# Reshaping a nanobody against a TlpA family disulfide reductase

The starting design is a 125-residue nanobody modelled against a TlpA family protein disulfide reductase from a Rhodothermales bacterium. It lays its CDR2 and CDR3 loops, with some framework and a little of CDR1, across a largely helical surface.

Target sequence: MYLLRSLLLALVLIPPADRVPDFSLPDLDGRETRLSSVMGESLTLIDFWATWCGPCVKSIPSLVAISDSLSDQGVRVVGVNVDSPRNLSKVAPYARSLGVDYPILLDTNSEVMADLNVQAMPTLLVIDAKRNIVYVHEGFRPGDEDVVRREIEELLKDH

Starting design: EVQLVESGGGLVQPGGSLRLSCAASGVTSSTNVMGWFRQAPGKGREFVATHVIYGGRGRTNYADSVKGRFTISRDNAGNSVYLQMNSLRAEDTAVYYCLFMDLDVIIGGESVDYWGQGTQVTVSS

The predicted pose of the binder on its target:
């Protein structure tokens, strides 16, 4: 049992954490973009959205506000759009209309969304600088903009 | 139902100015987008400028081609949007469409957006 305490210190050698791989997707200009090249120094908010998803579109102004107010604290927002190829021409106009000033990456076959087991729309994945998932917010309901902001501000205190 | 009424288009010489207006009626949302797209002959509709109201704040967004020349603004009630167009160029010639996006309404897997009938802006000597 107490040899096991020493083994538990070695076994606390870290079960695998939920980490996001350094995936690569095209941006709105068709340039292949690696996640690590657009990440924040402290936190990265990955927003899974589509133009056909009303709650997704409704949430984006709050993410723009977070980007505006927290970017100099090392917070970055990255949009991962999952519209099919048929809707691809809508993505840039929708993002611009909503005031998006952060990168939008195109997951047109939903492979990254599926690989990360994202099952709700919208989903916000918050990762640290090592790509560990530190917070997940599924859906978007009234008041969620304040909930998300408070959570990000708390995470910044821990990082 | 939201109704949009555009005005202010016309013929102007290069370097001139125009002010477009769009009034929305039937608006009940507190979080919305109002703005302008334009369509030149033989081209697709392109983004010009938007004003987003969110959390009681306004934020403006511009296409790179119009930054510094165009200014979007919203009236105090938030039901009208204006586009002040200065230093107009021939390439600004287009039909300008008002956009309204209601961000408070969730309908069947798509956002709800409304478009005006368009107003013609012609920049010609």
């Amino acid at each position: 049992m107490y040899l096991l305490r020493s083994l538990l210190l070695a076994l606390v050698l870290i079960p695998p954490a939920d980490r996001v791989p350094d995936f690569s997707l095209p941006d709105l200009d068709g340039r292949e973009t690696r996640l690590s090249s657009v990440m924040g120094e402290s936190l990265t908010l990955i927003d899974f959205w589509a133009t056909w998803c009303g709650p997704c579109v409704k949430s984006i102004p709050s993410l723009v506000a977070i980007s505006d107010s927290l970017s100099d604290q090392g917070v970055r927002v990255v949009g991962v759009n999952v519209d099919s190829p048929r809707n691809l021409s809508k993505v840039a106009p929708y993002a611009r209309s909503l005031g998006v000033d952060y990168p939008i990456l195109l997951d047109t076959n939903s492979e990254v969304m599926a690989d990360l087991n994202v099952q709700a729309m919208p989903t916000l994945l918050v990762i640290d600088a090592k790509r560990n998932i530190v917070y997940v917010h599924e859906g978007f309901r009234p008041g969620d903009e304040d909930v998300v902001r408070r959570e990000i501000e708390e995470l910044l205190k821990d990082h | 139902e939201v109704q949009l009424v555009e005005s202010g288009g016309g013929l102007v010489q290069p370097g001139g100015s125009l002010r477009l207006s769009c009034a929305a009626s039937g608006v009940t949302s507190s979080t919305n987008v109002m703005g302008w797209f334009r369509q030149a002959p033989g081209k697709g509709r392109e983004f010009v400028a938007t004003h987003v109201i969110y959390g009681g704040r306004g934020r403006t967004n511009y296409a790179d081609s119009v930054k510094g020349r165009f200014t979007i603004s919203r009236d105090n009630a938030g039901n009208s949007v204006y586009l002040q167009m200065n230093s107009l160029r021939a390439e600004d010639t287009a039909v300008y469409y008002c956009l309204f996006m209601d961000l408070d309404v969730i309908i069947g897997g798509e956002s709800v957006d409304y478009w005006g009938q368009g107003t013609q802006v012609t920049v010609s000597s």

Numbering runs sequentially along each chain, without an antibody numbering scheme. The binder's CDR2 reaches the target's Pro61, Asp68 and Asp101, while CDR3 covers the target's Trp52 to Lys58 region and Tyr94. Framework residues Phe37 and Phe47 rest on the target's Pro93 and Arg96.

Every structure here is computed, and each outcome is inferred from the modelled interface rather than measured. Each candidate carries substitutions in the binder and is compared with the incumbent, the best design so far.

## 1. Binder positions 59, 103 and 110

What do serine in place of Arg59, isoleucine in place of Leu103 and arginine in place of Glu110 do to affinity? Arg59 forms salt bridges with the target's Asp68 and Asp101, Leu103 touches its Leu98, and Glu110 lies against its Trp52.

They sharply reduce predicted affinity, leaving no reliable pose. Serine cannot replace arginine's reach or charge, a plausible cause, although the three substitutions cannot be separated.

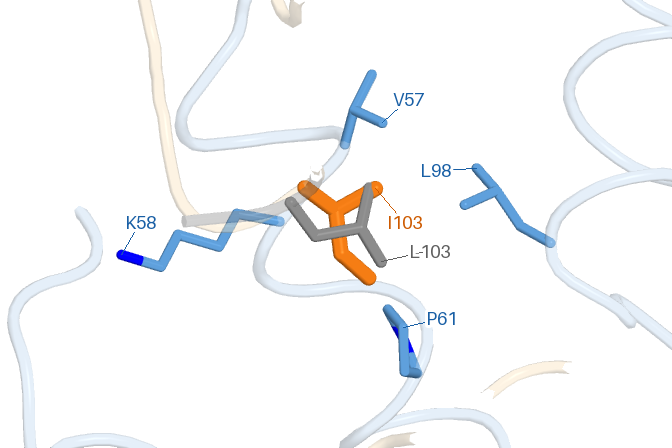
Isoleucine in place of Leu103, laid onto the earlier pose near target Val57, Lys58, Pro61 and Leu98, with the old side chain gray, the new one orange and target residues blue. Throughout, dashed lines are the polar contacts of just the one model drawn; some don't hold up in repeat predictions, and the text doesn't count them.

## 2. Binder positions 52, 54 and 109

Do glutamine in place of Val52, lysine in place of Tyr54 and tyrosine in place of Gly109 loosen the binder's hold? Val52 and Tyr54 share the target's Pro61, and Gly109 hydrogen-bonds backbone to backbone with its Cys53.

Yes, the predicted hold is far weaker, and the binder cannot be placed with confidence. Polar side chains may suit the proline poorly, and a bulky ring may crowd the close backbone approach.

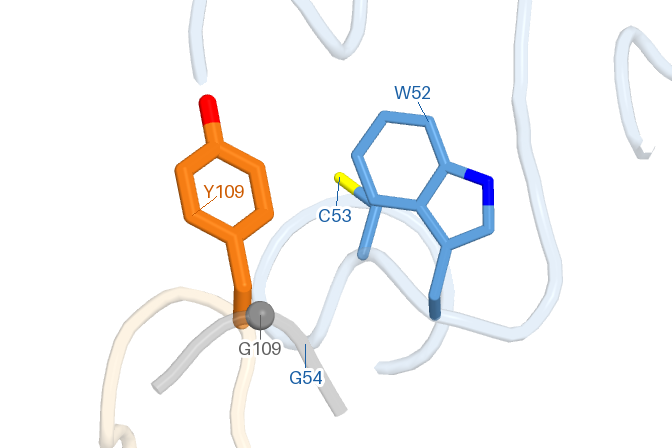
Tyrosine in place of Gly109, with target Trp52, Cys53 and Gly54.

## 3. Binder positions 50, 103 and 106

Does a candidate with histidine in place of Thr50, isoleucine in place of Leu103 and valine in place of Ile106 bind more tightly? Thr50 hydrogen-bonds to the target's Ser97 backbone, while Leu103 and Ile106 meet its Leu98 and Pro55.

No, it is predicted to bind far less tightly, with no dependable pose. Histidine may be too large for threonine's niche, though either of the subtler swaps could contribute.

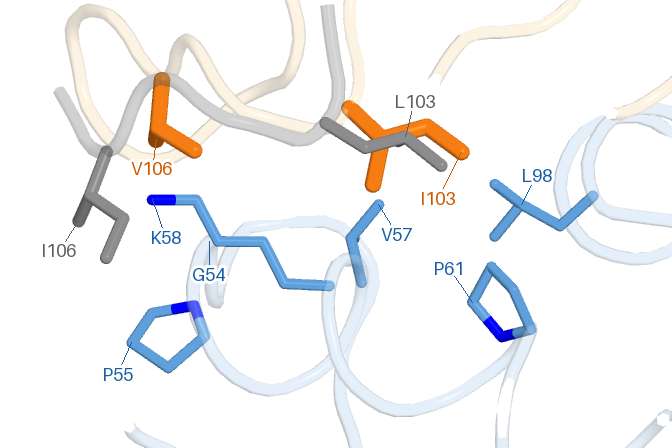
Isoleucine in place of Leu103 and valine in place of Ile106, near target Pro55, Val57 and Leu98.

## 4. Binder positions 54, 103 and 111

Do arginine in place of Tyr54, isoleucine in place of Leu103 and isoleucine in place of Ser111 compromise binding? The old residues touch, respectively, the target's Pro61, Ser62 and Glu145; its Leu98; and its Val57.

Yes, modelled binding suffers severely, and no convincing pose emerges. Ile103 has now appeared in three such candidates. Its branch near the backbone might distort CDR3, but losing the Tyr54 ring is also suspect.

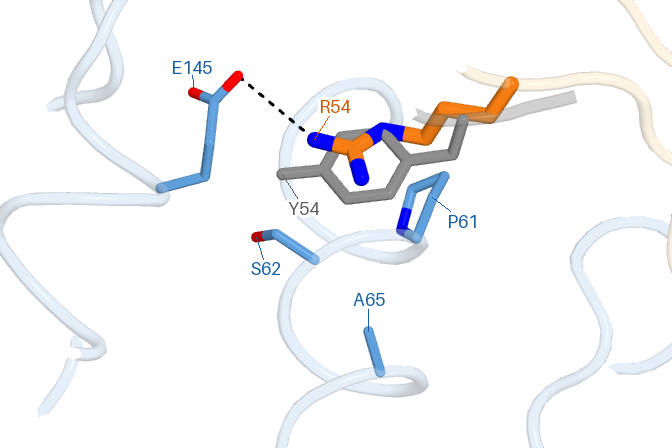
Arginine in place of Tyr54, with target Pro61, Ser62, Ala65 and Glu145.

## 5. Binder positions 52, 54 and 104

Should I expect isoleucine in place of Val52, tryptophan in place of Tyr54 and glutamate in place of Asp104 to change binding? Val52 and Tyr54 contact the target's Pro61, and Asp104 pairs with its Lys58.

Predicted binding stays about the same. Trp54 keeps the tyrosine's partners and adds target Ala65, while Ile52 keeps only target Leu98. Glu104 trades the salt bridge for a backbone hydrogen bond. Gains and losses probably balance, and the incumbent stays.

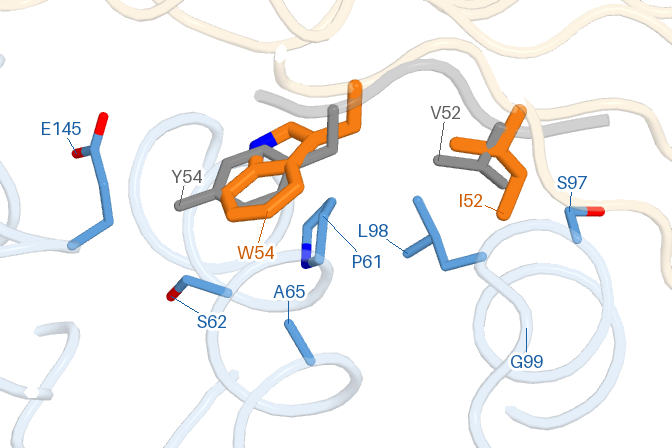
Tryptophan in place of Tyr54 and isoleucine in place of Val52, near target Pro61, Ala65 and Leu98.

## 6. Binder positions 55, 99 and 111

How would you describe the impact of lysine in place of Gly55, histidine in place of Leu99 and asparagine in place of Ser111? Gly55 has no steady partner, Leu99 grazes the target's Ser97, and Ser111 touches its Val57.

It is positive for predicted binding, and this candidate becomes the incumbent. Lys55 meets the target's Glu145 and forms a salt bridge with its Asp146, while His99 and Asn111 keep their predecessors' contacts. The framework phenylalanines also reach target Ser97. Either the charge pairing or the closer framework fit could help.

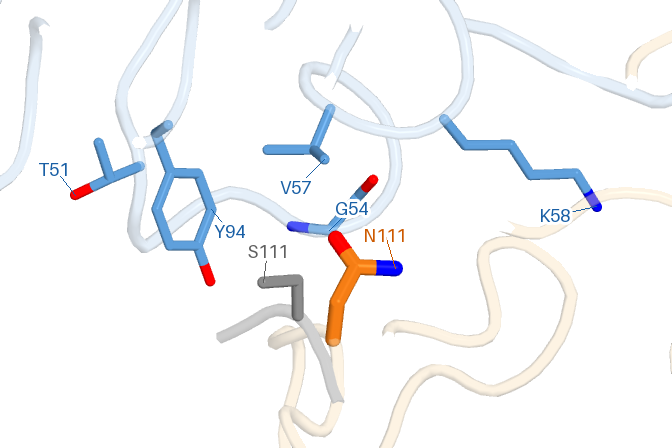
Asparagine in place of Ser111, near target Gly54, Val57, Lys58 and Tyr94.

## 7. Binder positions 99 and 101

What do leucine in place of His99 and arginine in place of Met101 do to affinity? His99 only brushes the target's Ser97, and Met101 rests against its Tyr94.

They raise predicted affinity, and both are carried forward. The restored Leu99 makes no lasting contact. Arg101 still lies against target Tyr94 and adds hydrogen bonds to it and to Ser97. Arginine's long stem and polar tip plausibly suit this aromatic, hydroxyl-bearing patch.

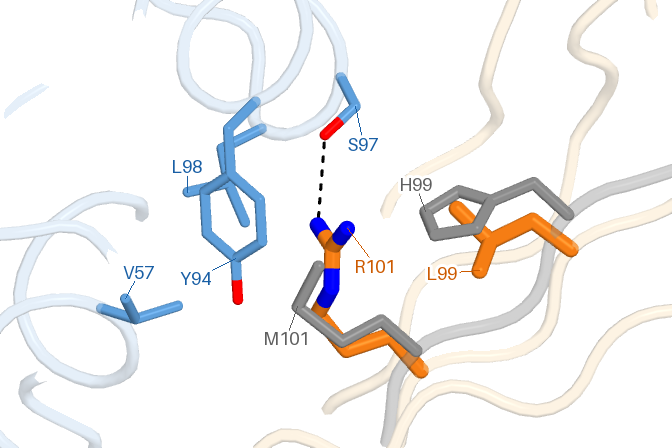
Arginine in place of Met101 and leucine in place of His99, near target Tyr94, Ser97 and Leu98.

## 8. Binder positions 101, 104 and 106

Do isoleucine in place of Arg101, tyrosine in place of Asp104 and valine in place of Ile106 loosen the hold? Arg101 bonds to the target's Tyr94 and Ser97, Asp104 pairs with its Lys58, and Ile106 covers its Gly54 and Pro55.

Yes, the computed hold is greatly reduced. Ile101 touches target Tyr94 without hydrogen bonding, Tyr104 cannot form the salt bridge, and the shorter Val106 loses steady contact. The losses probably add up.

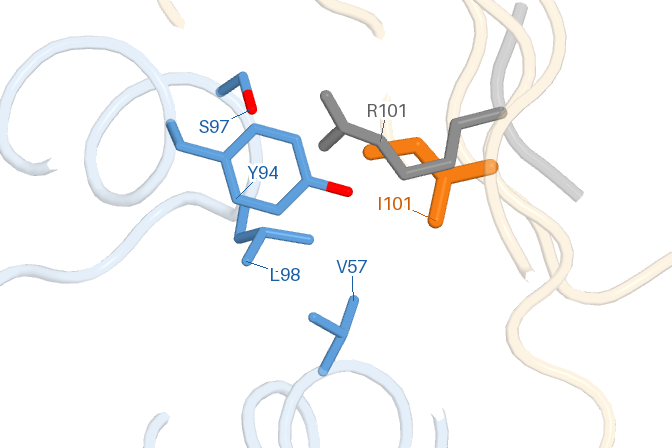
Isoleucine in place of Arg101, with target Val57, Tyr94, Ser97 and Leu98.

## 9. Binder positions 31, 55 and 111

Does a candidate with aspartate in place of Thr31, glycine in place of Lys55 and valine in place of Asn111 bind more tightly? Thr31 has no steady partner, Lys55 pairs with the target's Asp146, and Asn111 touches its Val57.

Yes, it is predicted to bind more tightly and becomes the incumbent. Val111 contacts target Gly54 as well as Val57, and the binder's Ile106 gains target Lys58. Asp31 and Gly55 make no steady contact, so the Lys55 salt bridge appears dispensable. Better nonpolar packing is a reasonable explanation, though valine is not tested alone.

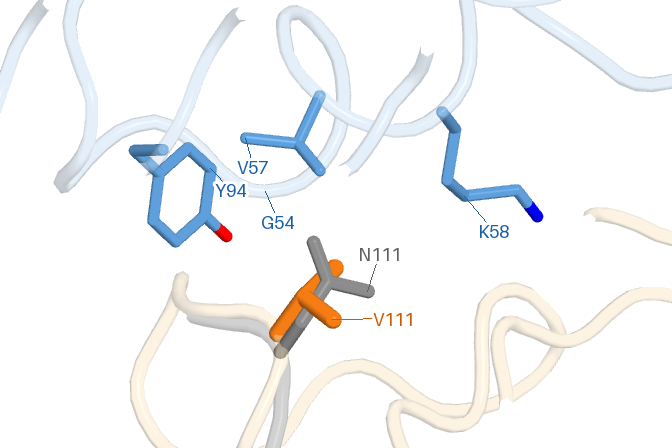
Valine in place of Asn111, with target Gly54, Val57, Lys58 and Tyr94.

## 10. Binder positions 52, 59 and 110

Do glutamine in place of Val52, aspartate in place of Arg59 and isoleucine in place of Glu110 compromise binding? Val52 sits on the target's Pro61 and Leu98, Arg59 bridges its Asp68 and Asp101, and Glu110 touches its Trp52.

Yes, predicted binding falls steeply, with no trustworthy pose. Asp59 would face like charges, making repulsion a likely contributor.

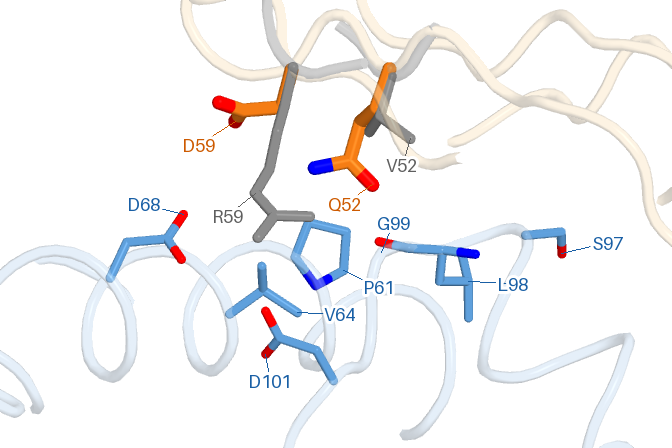
Aspartate in place of Arg59 and glutamine in place of Val52, laid onto the earlier pose near target Pro61, Asp68, Leu98 and Asp101.

## 11. Binder positions 54, 101 and 113

Should I expect glutamine in place of Tyr54, tyrosine in place of Arg101 and phenylalanine in place of Asp113 to change binding? Tyr54 covers the target's Pro61 and Ser62, Arg101 engages its Tyr94 and Ser97, and Asp113 skims its Tyr94.

Expect a large change for the worse. Gln54 bonds to the target's Lys58 backbone but loses Ser62. Tyr101 keeps a hydrogen bond to target Ser97 but leaves Tyr94 to Phe113. The binder's Arg59 also loses its salt bridge to target Asp101, so the cost may extend beyond the substituted sites.

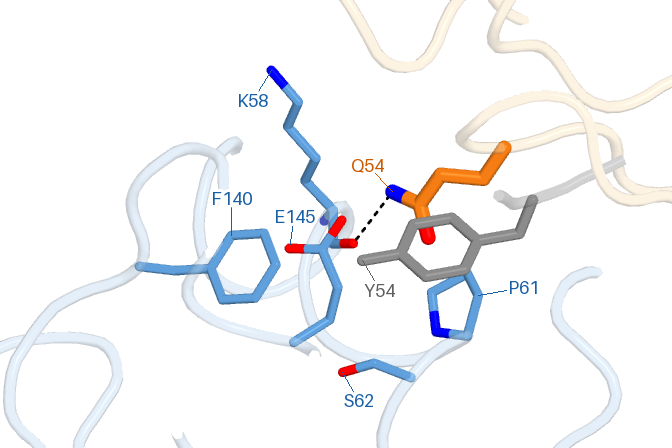
Glutamine in place of Tyr54, near target Lys58, Pro61 and Ser62.

## 12. Binder positions 32, 110 and 112

How would you describe the impact of aspartate in place of Asn32, arginine in place of Glu110 and proline in place of Val112? Only Glu110 has a steady partner, the target's Trp52.

It is negligible for predicted binding, so the incumbent stays. Arg110 still lies against the tryptophan, and Asp32 and Pro112 make no steady contact. The tolerated charge reversal suggests that a long side chain matters more here than its charge.

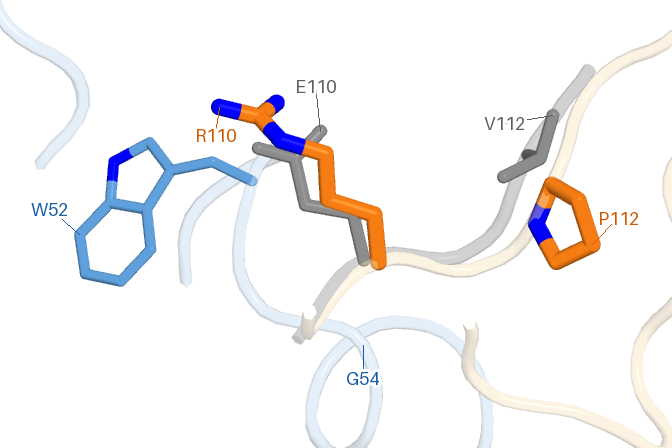
Arginine in place of Glu110 and proline in place of Val112, with target Trp52 and Gly54.

## 13. Binder positions 30 and 101

What do threonine in place of Ser30 and methionine in place of Arg101 do to affinity? Ser30 has no steady partner, while Arg101 rests on the target's Tyr94 and bonds to its Ser97.

They reduce predicted affinity. Met101 touches target Tyr94 and Leu98 but loses the hydrogen bond. Since Thr30 also makes no steady contact, this result and candidate 7 together point to the value of arginine.

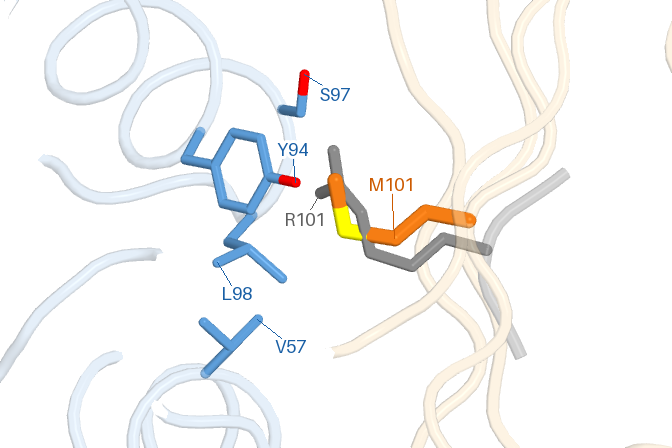
Methionine in place of Arg101, with target Val57, Tyr94, Ser97 and Leu98.

## 14. Binder positions 59 and 103

Do leucine in place of Arg59 and aspartate in place of Leu103 loosen the hold? Arg59 pairs with the target's Asp68 and Asp101, and Leu103 lightly touches its Val57, Lys58, Pro61 and Leu98.

Yes, the predicted hold is much weaker, and the pose becomes uncertain. Leucine cannot form the salt bridges, and aspartate would bring charge into a mostly nonpolar spot. Either could be responsible.

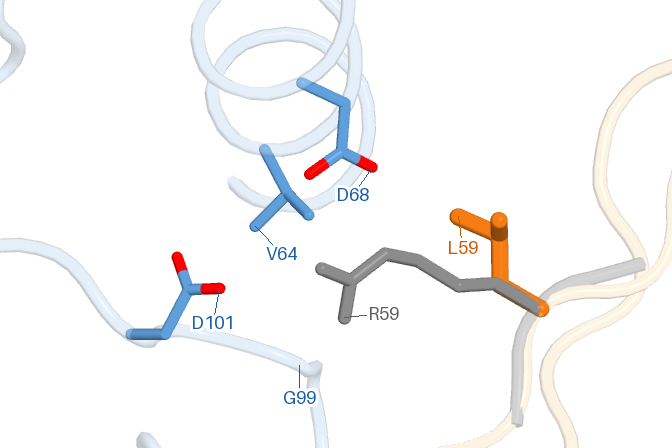
Leucine in place of Arg59, laid onto the earlier pose with target Val64, Asp68, Gly99 and Asp101.

## 15. Binder positions 110 and 113

Does a candidate with isoleucine in place of Glu110 and methionine in place of Asp113 bind more tightly? Glu110 lies against the target's Trp52, and Asp113 just reaches its Tyr94.

No, it is predicted to bind far less tightly, without a credible pose. These modest contacts do not explain so large a drop, though branching at 110 or losing Asp113 might reshape CDR3.

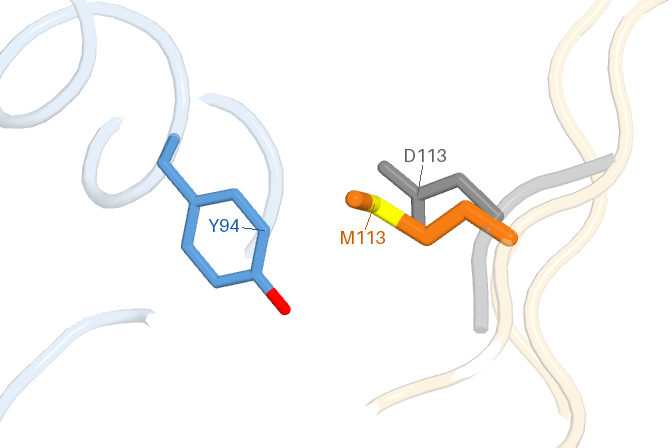
Methionine in place of Asp113, laid onto the earlier pose beside target Tyr94.

## The resulting design

Candidate 9 is the best overall, with a confidently modelled interface and far better predicted binding than the start. It keeps aspartate in place of Thr31, arginine in place of Met101 and valine in place of Ser111.

Final sequence: EVQLVESGGGLVQPGGSLRLSCAASGVTSSDNVMGWFRQAPGKGREFVATHVIYGGRGRTNYADSVKGRFTISRDNAGNSVYLQMNSLRAEDTAVYYCLFRDLDVIIGGEVVDYWGQGTQVTVSS

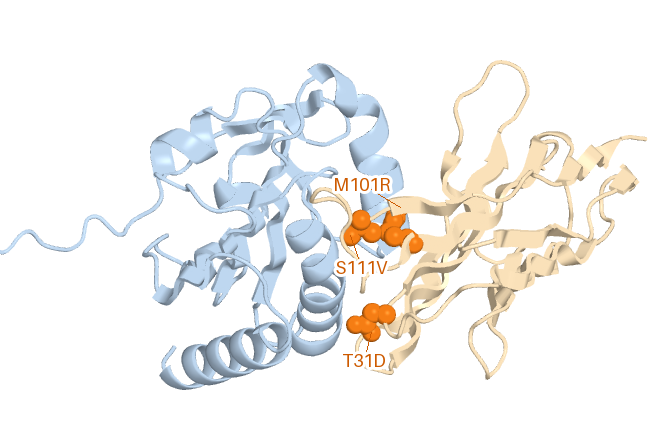
The whole final complex, with the target pale blue, the binder pale orange and side chains that differ from the start as orange spheres.

## What this target wants from a binder

The predictions favor arginine at binder position 59, facing the target's Asp68 and Asp101, and at 101, where it combines packing against target Tyr94 with hydrogen bonding to Ser97. They favor an aromatic ring at 54 and an aliphatic side chain at 52, near the target's Pro61 and Leu98. The binder's Phe37, Phe47 and Thr50 complete the fit around target Ser97.

In CDR3, the favored arrangement has Ile106 and Val111 against the target's Gly54 to Lys58 stretch, Gly109 making a close backbone hydrogen bond, and a long side chain of either charge at 110 beside target Trp52.

The predictions argue against replacing the binder's Arg59, Leu103 or Asp113, placing flexible polar residues at 52 or 54, shortening Ile106, enlarging Thr50 or Gly109, or putting isoleucine at 110. These warnings all come from combined substitutions, so the cost of each one alone remains uncertain.